Shaping a Minibinder Against a Nuclear Transport Factor 2 Family Protein

Our starting design is a 71-residue helical minibinder that meets its target through helix 1, helix 3 and the loop before helix 3. The target is a Rhabdothermincola protein of the nuclear transport factor 2 family, or possibly one domain of it.

Target sequence: MSGPDALARRAAQRYVDAVNDADGERLLALFDEHATLLHPTGRYEGHASIRRFYEEIVFAGRARLRPGRLVAEDRTAMLEFFATSPLADADAAPLRTLDVFTVDGNGAITELVVYYL

Starting design: SESSSESSREERLAEALEAVKEVAKKRGLDVEKVEEVFNRLVKEGGFKGNFYSYEQLFAEVLEQVEEALEQ

Co-folded model of the target and the binder:
């Protein structure tokens, strides 16, 4: 039996895998159809807007996410990432991020907030 | 270390330009305008060489080109 923290933890883990696989369909399936992404580049609401962000920026830039600490409680997961792209300078430090996932009772992501350090 | 990072950045900026031009093609945006806006933003300091600045550059280029087509 999965508890609410297990649902949030699993959603965060599946998110990383889908992004690193550049699999837009699998990624979107993790989000509720009315989900909100709050990202430093903008606010993206719903599947169409979220798909555009990942395809046009994240996948186009061939971003790679290396997960760090993952903490989950109730329907919230907080996951550190170290993000890189071949488009950044080779000597640039990986971008440290904190992603905060909120899931519903089915484990669908309803909100994702991205904080950059 | 000398300007090795700068020559590598020039190569990566060319690659970034090609990537955002491919996005523009898929959206039906004006690819020549993409190059104009991209180069202007880079000249104005819009790319610092880090991960976030590429994201900002892509987002801003696509937004400005899309707005220009709507006018």
């Amino acid at each position: 039996m999965s508890g609410p923290d297990a649902l949030a933890r699993r959603a965060a883990q599946r998110y990383v895998d889908a992004v690193n696989d550049a699999d837009g369909e699998r990624l979107l399936a993790l989000f509720d159809e009315h989900a909100t992404l709050l990202h430093p580049t903008g606010r993206y609401e719903g599947h169409a807007s979220i798909r555009r962000f990942y395809e046009e920026i994240v996948f186009a830039g061939r971003a790679r996410l290396r997960p760090g600490r993952l903490v989950a409680e109730d329907r919230t997961a907080m996951l550190e990432f170290f993000a890189t792209s071949p488009l950044a300078d080779a000597d640039a430090a990986p971008l440290r991020t904190l992603d905060v996932f909120t899931v519903d009772g089915n484990g669908a992501i309803t909100e994702l907030v991205v904080y950059y350090l | 270390s000398e300007s090795s990072s700068e020559s590598s950045r020039e190569e990566r900026l060319a690659e970034a330009l090609e990537a955002v031009k491919e996005v523009a093609k898929k959206r039906g945006l004006d690819v020549e305008k993409v190059e104009e806006v991209f180069n202007r933003l880079v000249k104005e300091g819009g790319f610092k060489g880090n991960f976030y600045s590429y994201e900002q550059l892509f987002a801003e280029v696509l937004e400005q080109v899309e707005e220009a087509l709507e006018q």

Helix 1 runs from the target's L87–A90 loop to the target helix bearing E56, forming salt bridges along the way. Helix 3 lays aromatic side chains against target I57, L87, L95 and Y116. All structures and binding outcomes here are computed, not measured. Each round makes replacements in the binder and compares the result with the reference, the best design so far.

Round 1 makes R27->E and L62->W. R27 forms a salt bridge with target E56, close to the like-charged R52, while L62 only grazes E56. Is binding tighter, looser or the same?

Prediction: Far looser, with no reliable pose. Glutamate may repel target E56, or tryptophan may crowd it.

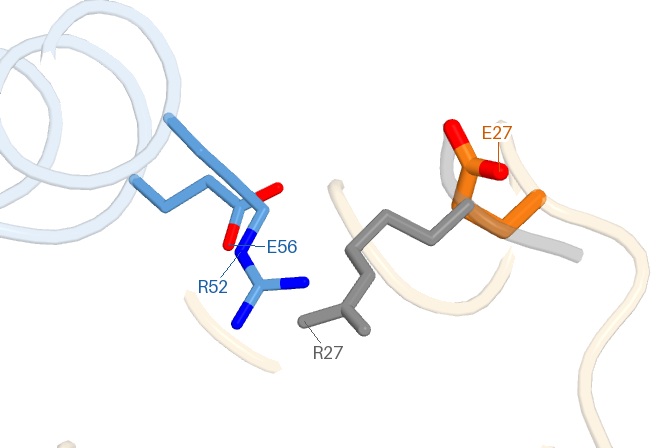
R27->E overlaid on the earlier pose near target R52 and E56, with the old side chain gray, the new one orange and target residues blue. Throughout, dashed lines are the polar contacts of just the one model drawn; the discussion ignores those that don't recur across predictions.

Round 2 tries F47->I and F58->K. F47 brushes target L87 and A88, and F58 rests against I57, A60 and L87. In which direction does the pair push binding?

Prediction: Sharply downward. No dependable complex emerges. Lysine plausibly suits that nonpolar patch poorly, though losing F47 could also matter.

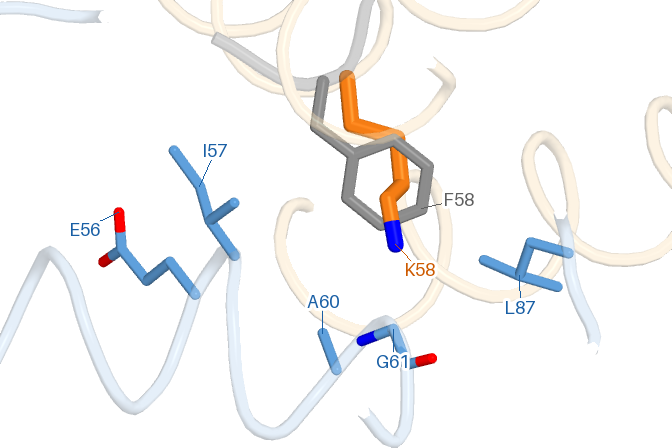
F58->K overlaid on the earlier pose near target I57, A60 and L87.

Round 3 combines E15->M, A16->S and L62->I. E15 pairs with target R62, both E15 and A16 touch target L87, and L62 skims target E56. Does recognition improve?

Prediction: No, it worsens greatly, leaving the pose uncertain. Methionine cannot form the salt bridge and serine adds polarity beside a leucine; either may contribute.

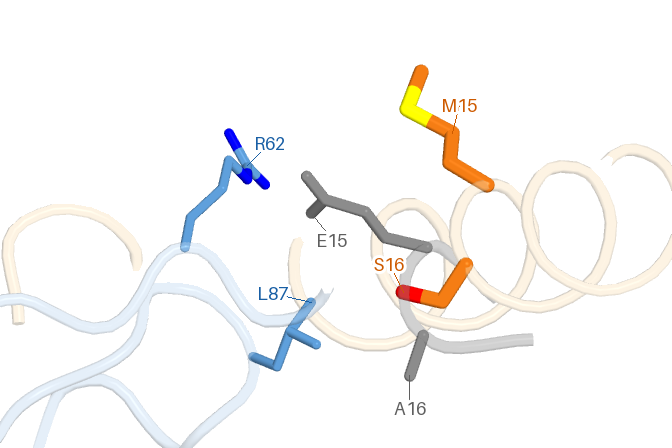
E15->M and A16->S overlaid on the earlier pose near target R62 and L87.

Round 4 pairs Y52->M with F58->K. Y52 hydrogen-bonds to the backbone of target P40 and leans on Y116, while F58 covers the I57, A60 and L87 patch. Does this weaken binding?

Prediction: Yes, severely, and no convincing pose appears. F58->K is shared with round 2, making it the likelier culprit, although it is never tested alone.

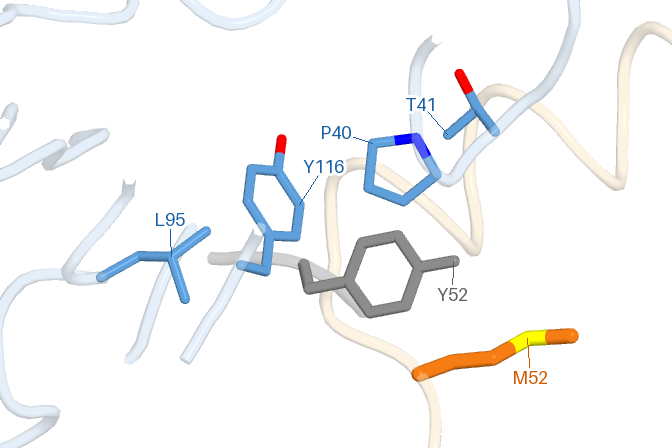
Y52->M overlaid on the earlier pose near target P40 and Y116.

Round 5 makes Y52->A and A59->V. Y52 engages target P40 and Y116, and A59 hardly reaches target I57. Does binding survive intact?

Prediction: Yes, and it improves, so this becomes the reference. A52 gives up P40 but keeps Y116. V59 meets target T41 and I57, and binder Q56 also reaches T41. Less bulk at one position and more at the other may seat helix 3 better.

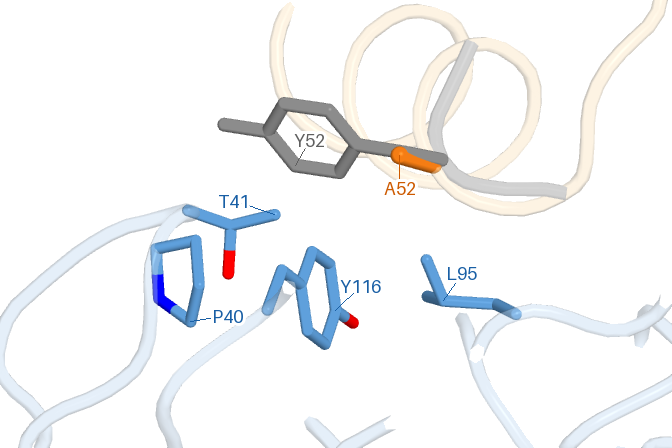
Y52->A beside target P40, T41, L95 and Y116.

Round 6 brings A19->V, R27->K and F51->W. A19 grazes target A60, R27 touches target R52 and E56, and F51 lies against target A63, A83, T84, S85 and L95. Is this variant a stronger binder than the reference?

Prediction: Yes, stronger, and all three replacements carry forward. V19 presses on target A60, K27 keeps the salt bridge, and W51 sits against target G61, A63 and S85. Binder A52 gains target L95, while Y54 moves its hydrogen bond from the backbone of target I57 to that of L87. Fuller nonpolar packing may explain the gain, but no single replacement can claim it.

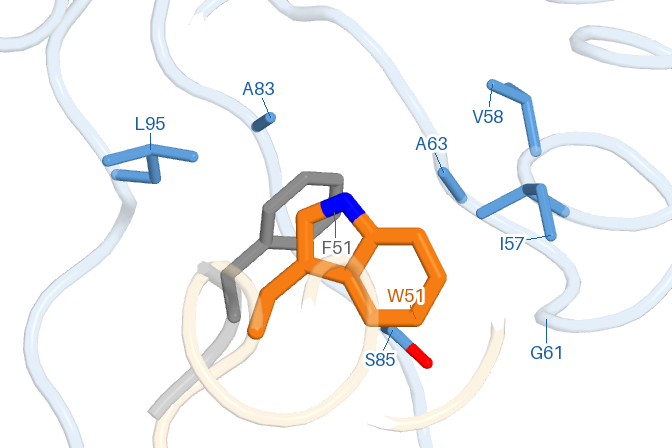
F51->W among target G61, A63, A83, S85 and L95.

Round 7 tries V19->F, V23->E and W51->K. V19 contacts target A60, V23 target E56, and W51 target G61, A63 and S85. What is the verdict: tighter, looser or the same?

Prediction: Much looser, without a trustworthy pose. Phenylalanine may be too large, glutamate may repel target E56, and lysine puts a charge where a broad ring fitted.

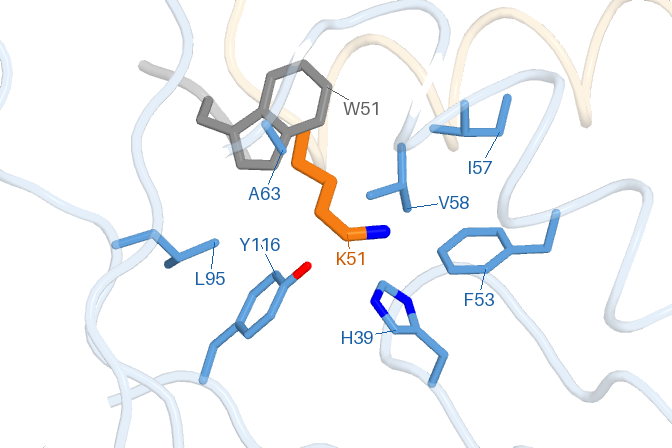
W51->K overlaid on the earlier pose near target I57, V58, A63 and L95.

Round 8 makes K27->R and N50->D. K27 pairs with target E56, and N50 lightly touches target A88 and A92. Which way does binding move?

Prediction: Nowhere; it stays about level, and the reference stands. R27 keeps the salt bridge and D50 remains peripheral. Either positive side chain seems adequate at 27.

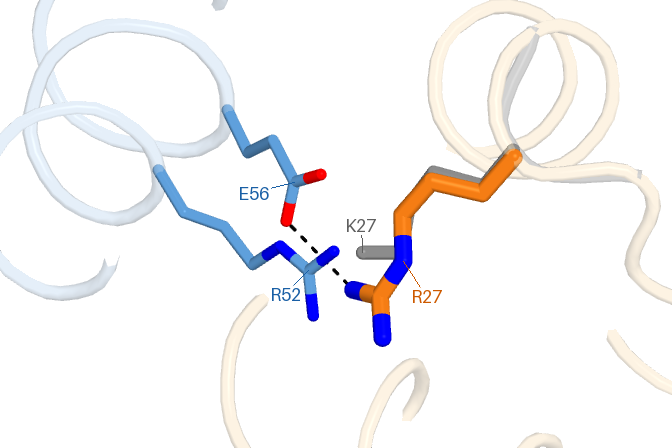
K27->R beside target R52 and E56.

Round 9 introduces R12->K and E55->I. R12 spans target L87 through A90 and hydrogen-bonds to the backbone of P86 and A88. E55 touches target I57 and hydrogen-bonds to Y116. Does the pair confer improved recognition?

Prediction: No, recognition is essentially unaffected. K12 retains the P86 bond and touches L87 and A88; I55 keeps only I57. The lost hydrogen bonds may be dispensable, or offset as binder W51 reaches target A83 and L95.

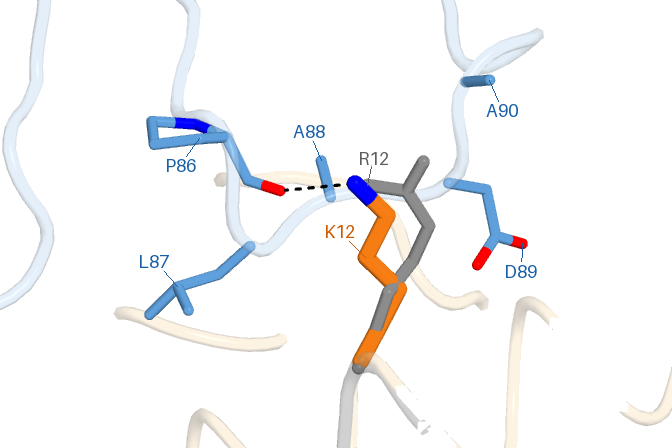
R12->K beside the target loop from P86 to A90.

Round 10 combines A16->P, K48->R and F58->M. A16 rests on target L87, K48 brushes target D89, and F58 spans target I57 and L87. Is binding weakened?

Prediction: Yes, it is. P16 and M58 make only glancing contact, R48 stays marginal, and binder Y54 loses its bond to target L87. Proline probably disturbs helix 1, and methionine may cover the patch less well than a ring.

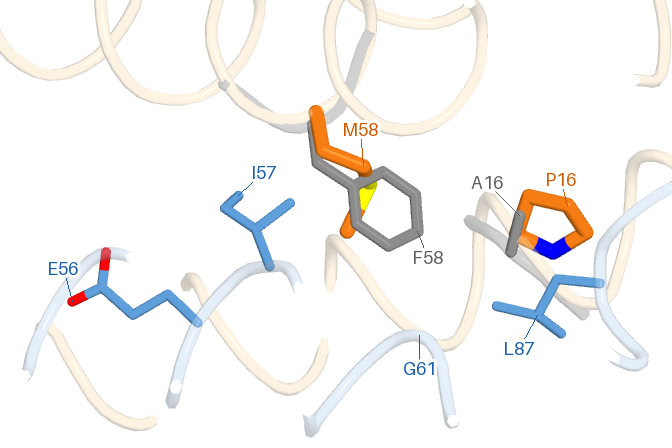
F58->M and A16->P near target E56, I57, G61 and L87.

Round 11 makes E15->A, A52->L and E55->D. E15 pairs with target R62, A52 nestles against target L95 and Y116, and E55 contacts target I57 and Y116. Does binding come through intact?

Prediction: No, it weakens greatly. A15 loses the salt bridge, L52 finds no stable contact, and D55 keeps its Y116 bond but trades I57 for T41. The missing bridge echoes round 3, though leucine may also fit poorly.

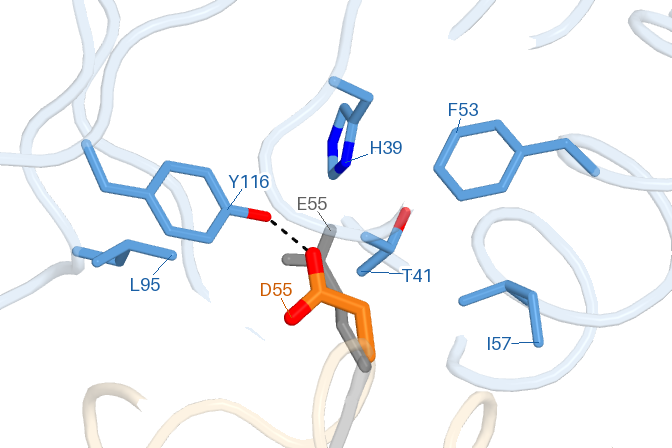
E55->D near target T41, I57 and Y116.

Round 12 pairs R12->K with N50->D. R12 grips the target's P86–A90 loop, while N50 skims A88 and A92. Is this a stronger binder than the reference?

Prediction: No, roughly equivalent. K12 holds just the P86 bond and the L87 contact, and D50 stays at the margin. Arginine's wider reach appears optional.

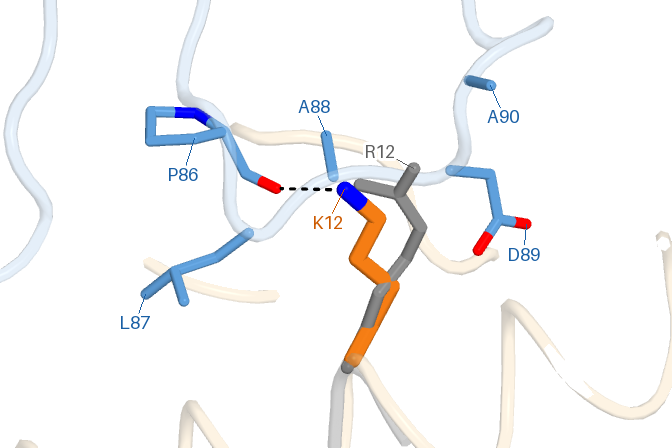
R12->K near target P86, L87 and A88.

Round 13 tries A16->M, W51->F and V59->R. A16 touches target L87, W51 target G61, A63 and S85, and V59 target T41 and I57. Tighter, looser or the same?

Prediction: Far looser. M16 still meets L87 and F51 recovers its original contacts, but R59 loses I57 and binder Y54 loses its bond to target L87. Phenylalanine serves in the earlier references, so the longer side chains at 16 and 59 may bear much of the blame.

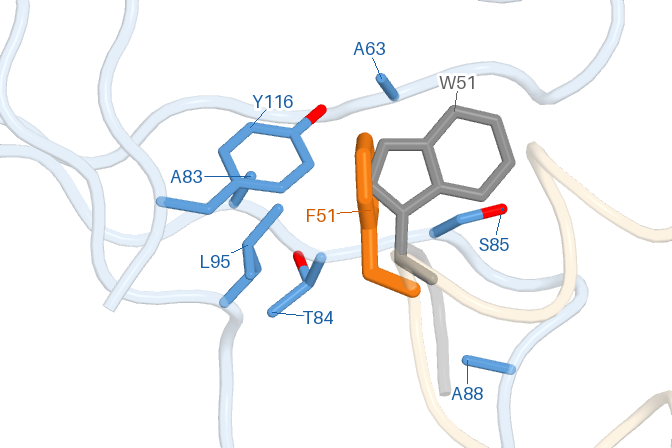
W51->F among target A63, A83, T84, S85 and L95.

Round 14 brings R12->K, E55->D and Q56->E. R12 holds the target's P86–A90 loop, E55 contacts target I57 and Y116, and Q56 now only grazes target P40 and T41. Where does this push binding?

Prediction: Downward. K12 keeps its P86 bond, D55 keeps Y116 but loses I57, and E56 of the binder barely reaches target T41. Since lysine at 12 is tolerated elsewhere, suspicion falls on the shorter aspartate or the added negative charge.

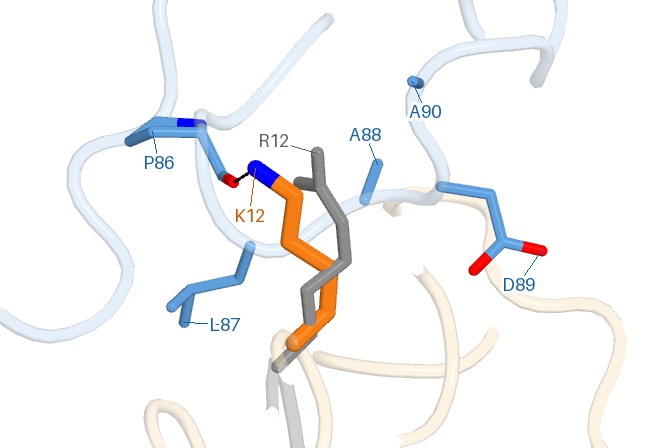
R12->K alongside target P86 through A90.

Round 15 makes R12->V and G49->S. R12 hydrogen-bonds to target P86 and A88, and G49 shares a backbone hydrogen bond with target D89. Does recognition improve?

Prediction: No, it worsens greatly. V12 touches only L87, while S49 keeps its bond and adds contact with D89. Valine lacks the hydrogen-bonding tip of arginine or lysine, and serine may strain a loop suited to glycine.

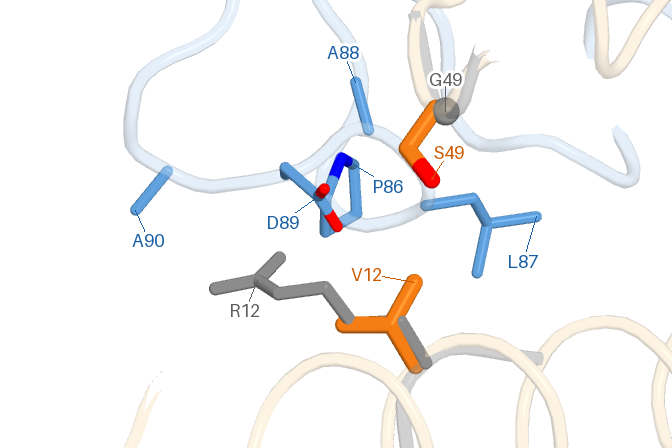
R12->V and G49->S beside target P86 through A90.

Round 16 combines R12->W, V23->H and Y54->W. R12 lines the target's P86–A90 loop, V23 touches target E56, and Y54 hydrogen-bonds to the backbone of target L87. Does this weaken binding?

Prediction: Yes, drastically, with no credible pose. The larger side chains may crowd the interface, but there are no contacts to confirm it.

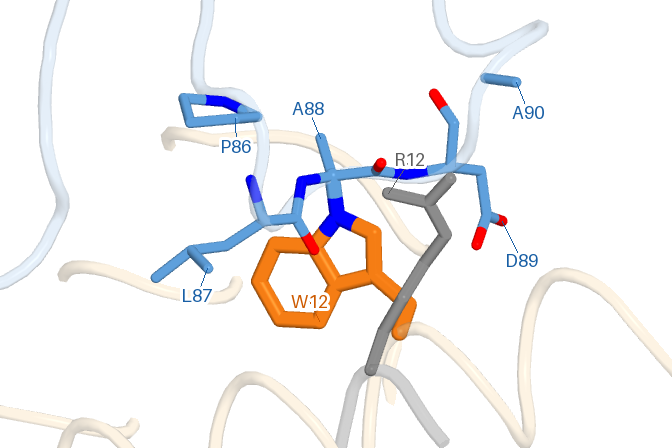
R12->W overlaid on the earlier pose beside target P86 through A90.

The best design is the round 6 reference, carrying A19->V, R27->K, F51->W, Y52->A and A59->V. It has a confidently modelled interface and is predicted to bind far better than the start.

Final design: SESSSESSREERLAEALEVVKEVAKKKGLDVEKVEEVFNRLVKEGGFKGNWASYEQLFVEVLEQVEEALEQ

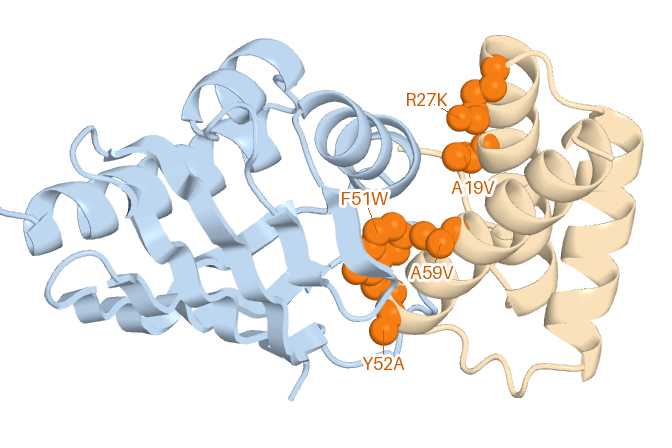
The final complex, with the target pale blue, the binder pale orange and the replaced side chains as orange spheres.

So what does this target want? The predictions favor a nonpolar center over target I57, A60, L87 and L95: aromatic rings at binder positions 51, 54 and 58, alanine at 16 and 52, and valine at 19, 23 and 59. Around it they favor arginine or lysine at 12 for the target's P86 backbone, glutamate at 15 for target R62, a positive charge at 27 for target E56, and glycine at 49 beside target D89. At 55, glutamate or isoleucine reaches target I57, whereas aspartate falls short.

The predictions disfavor charges at 51, 58 and 59, acids facing target E56, proline within helix 1, and extra bulk at the small positions. Because replacements always come in groups, each of these preferences remains an inference.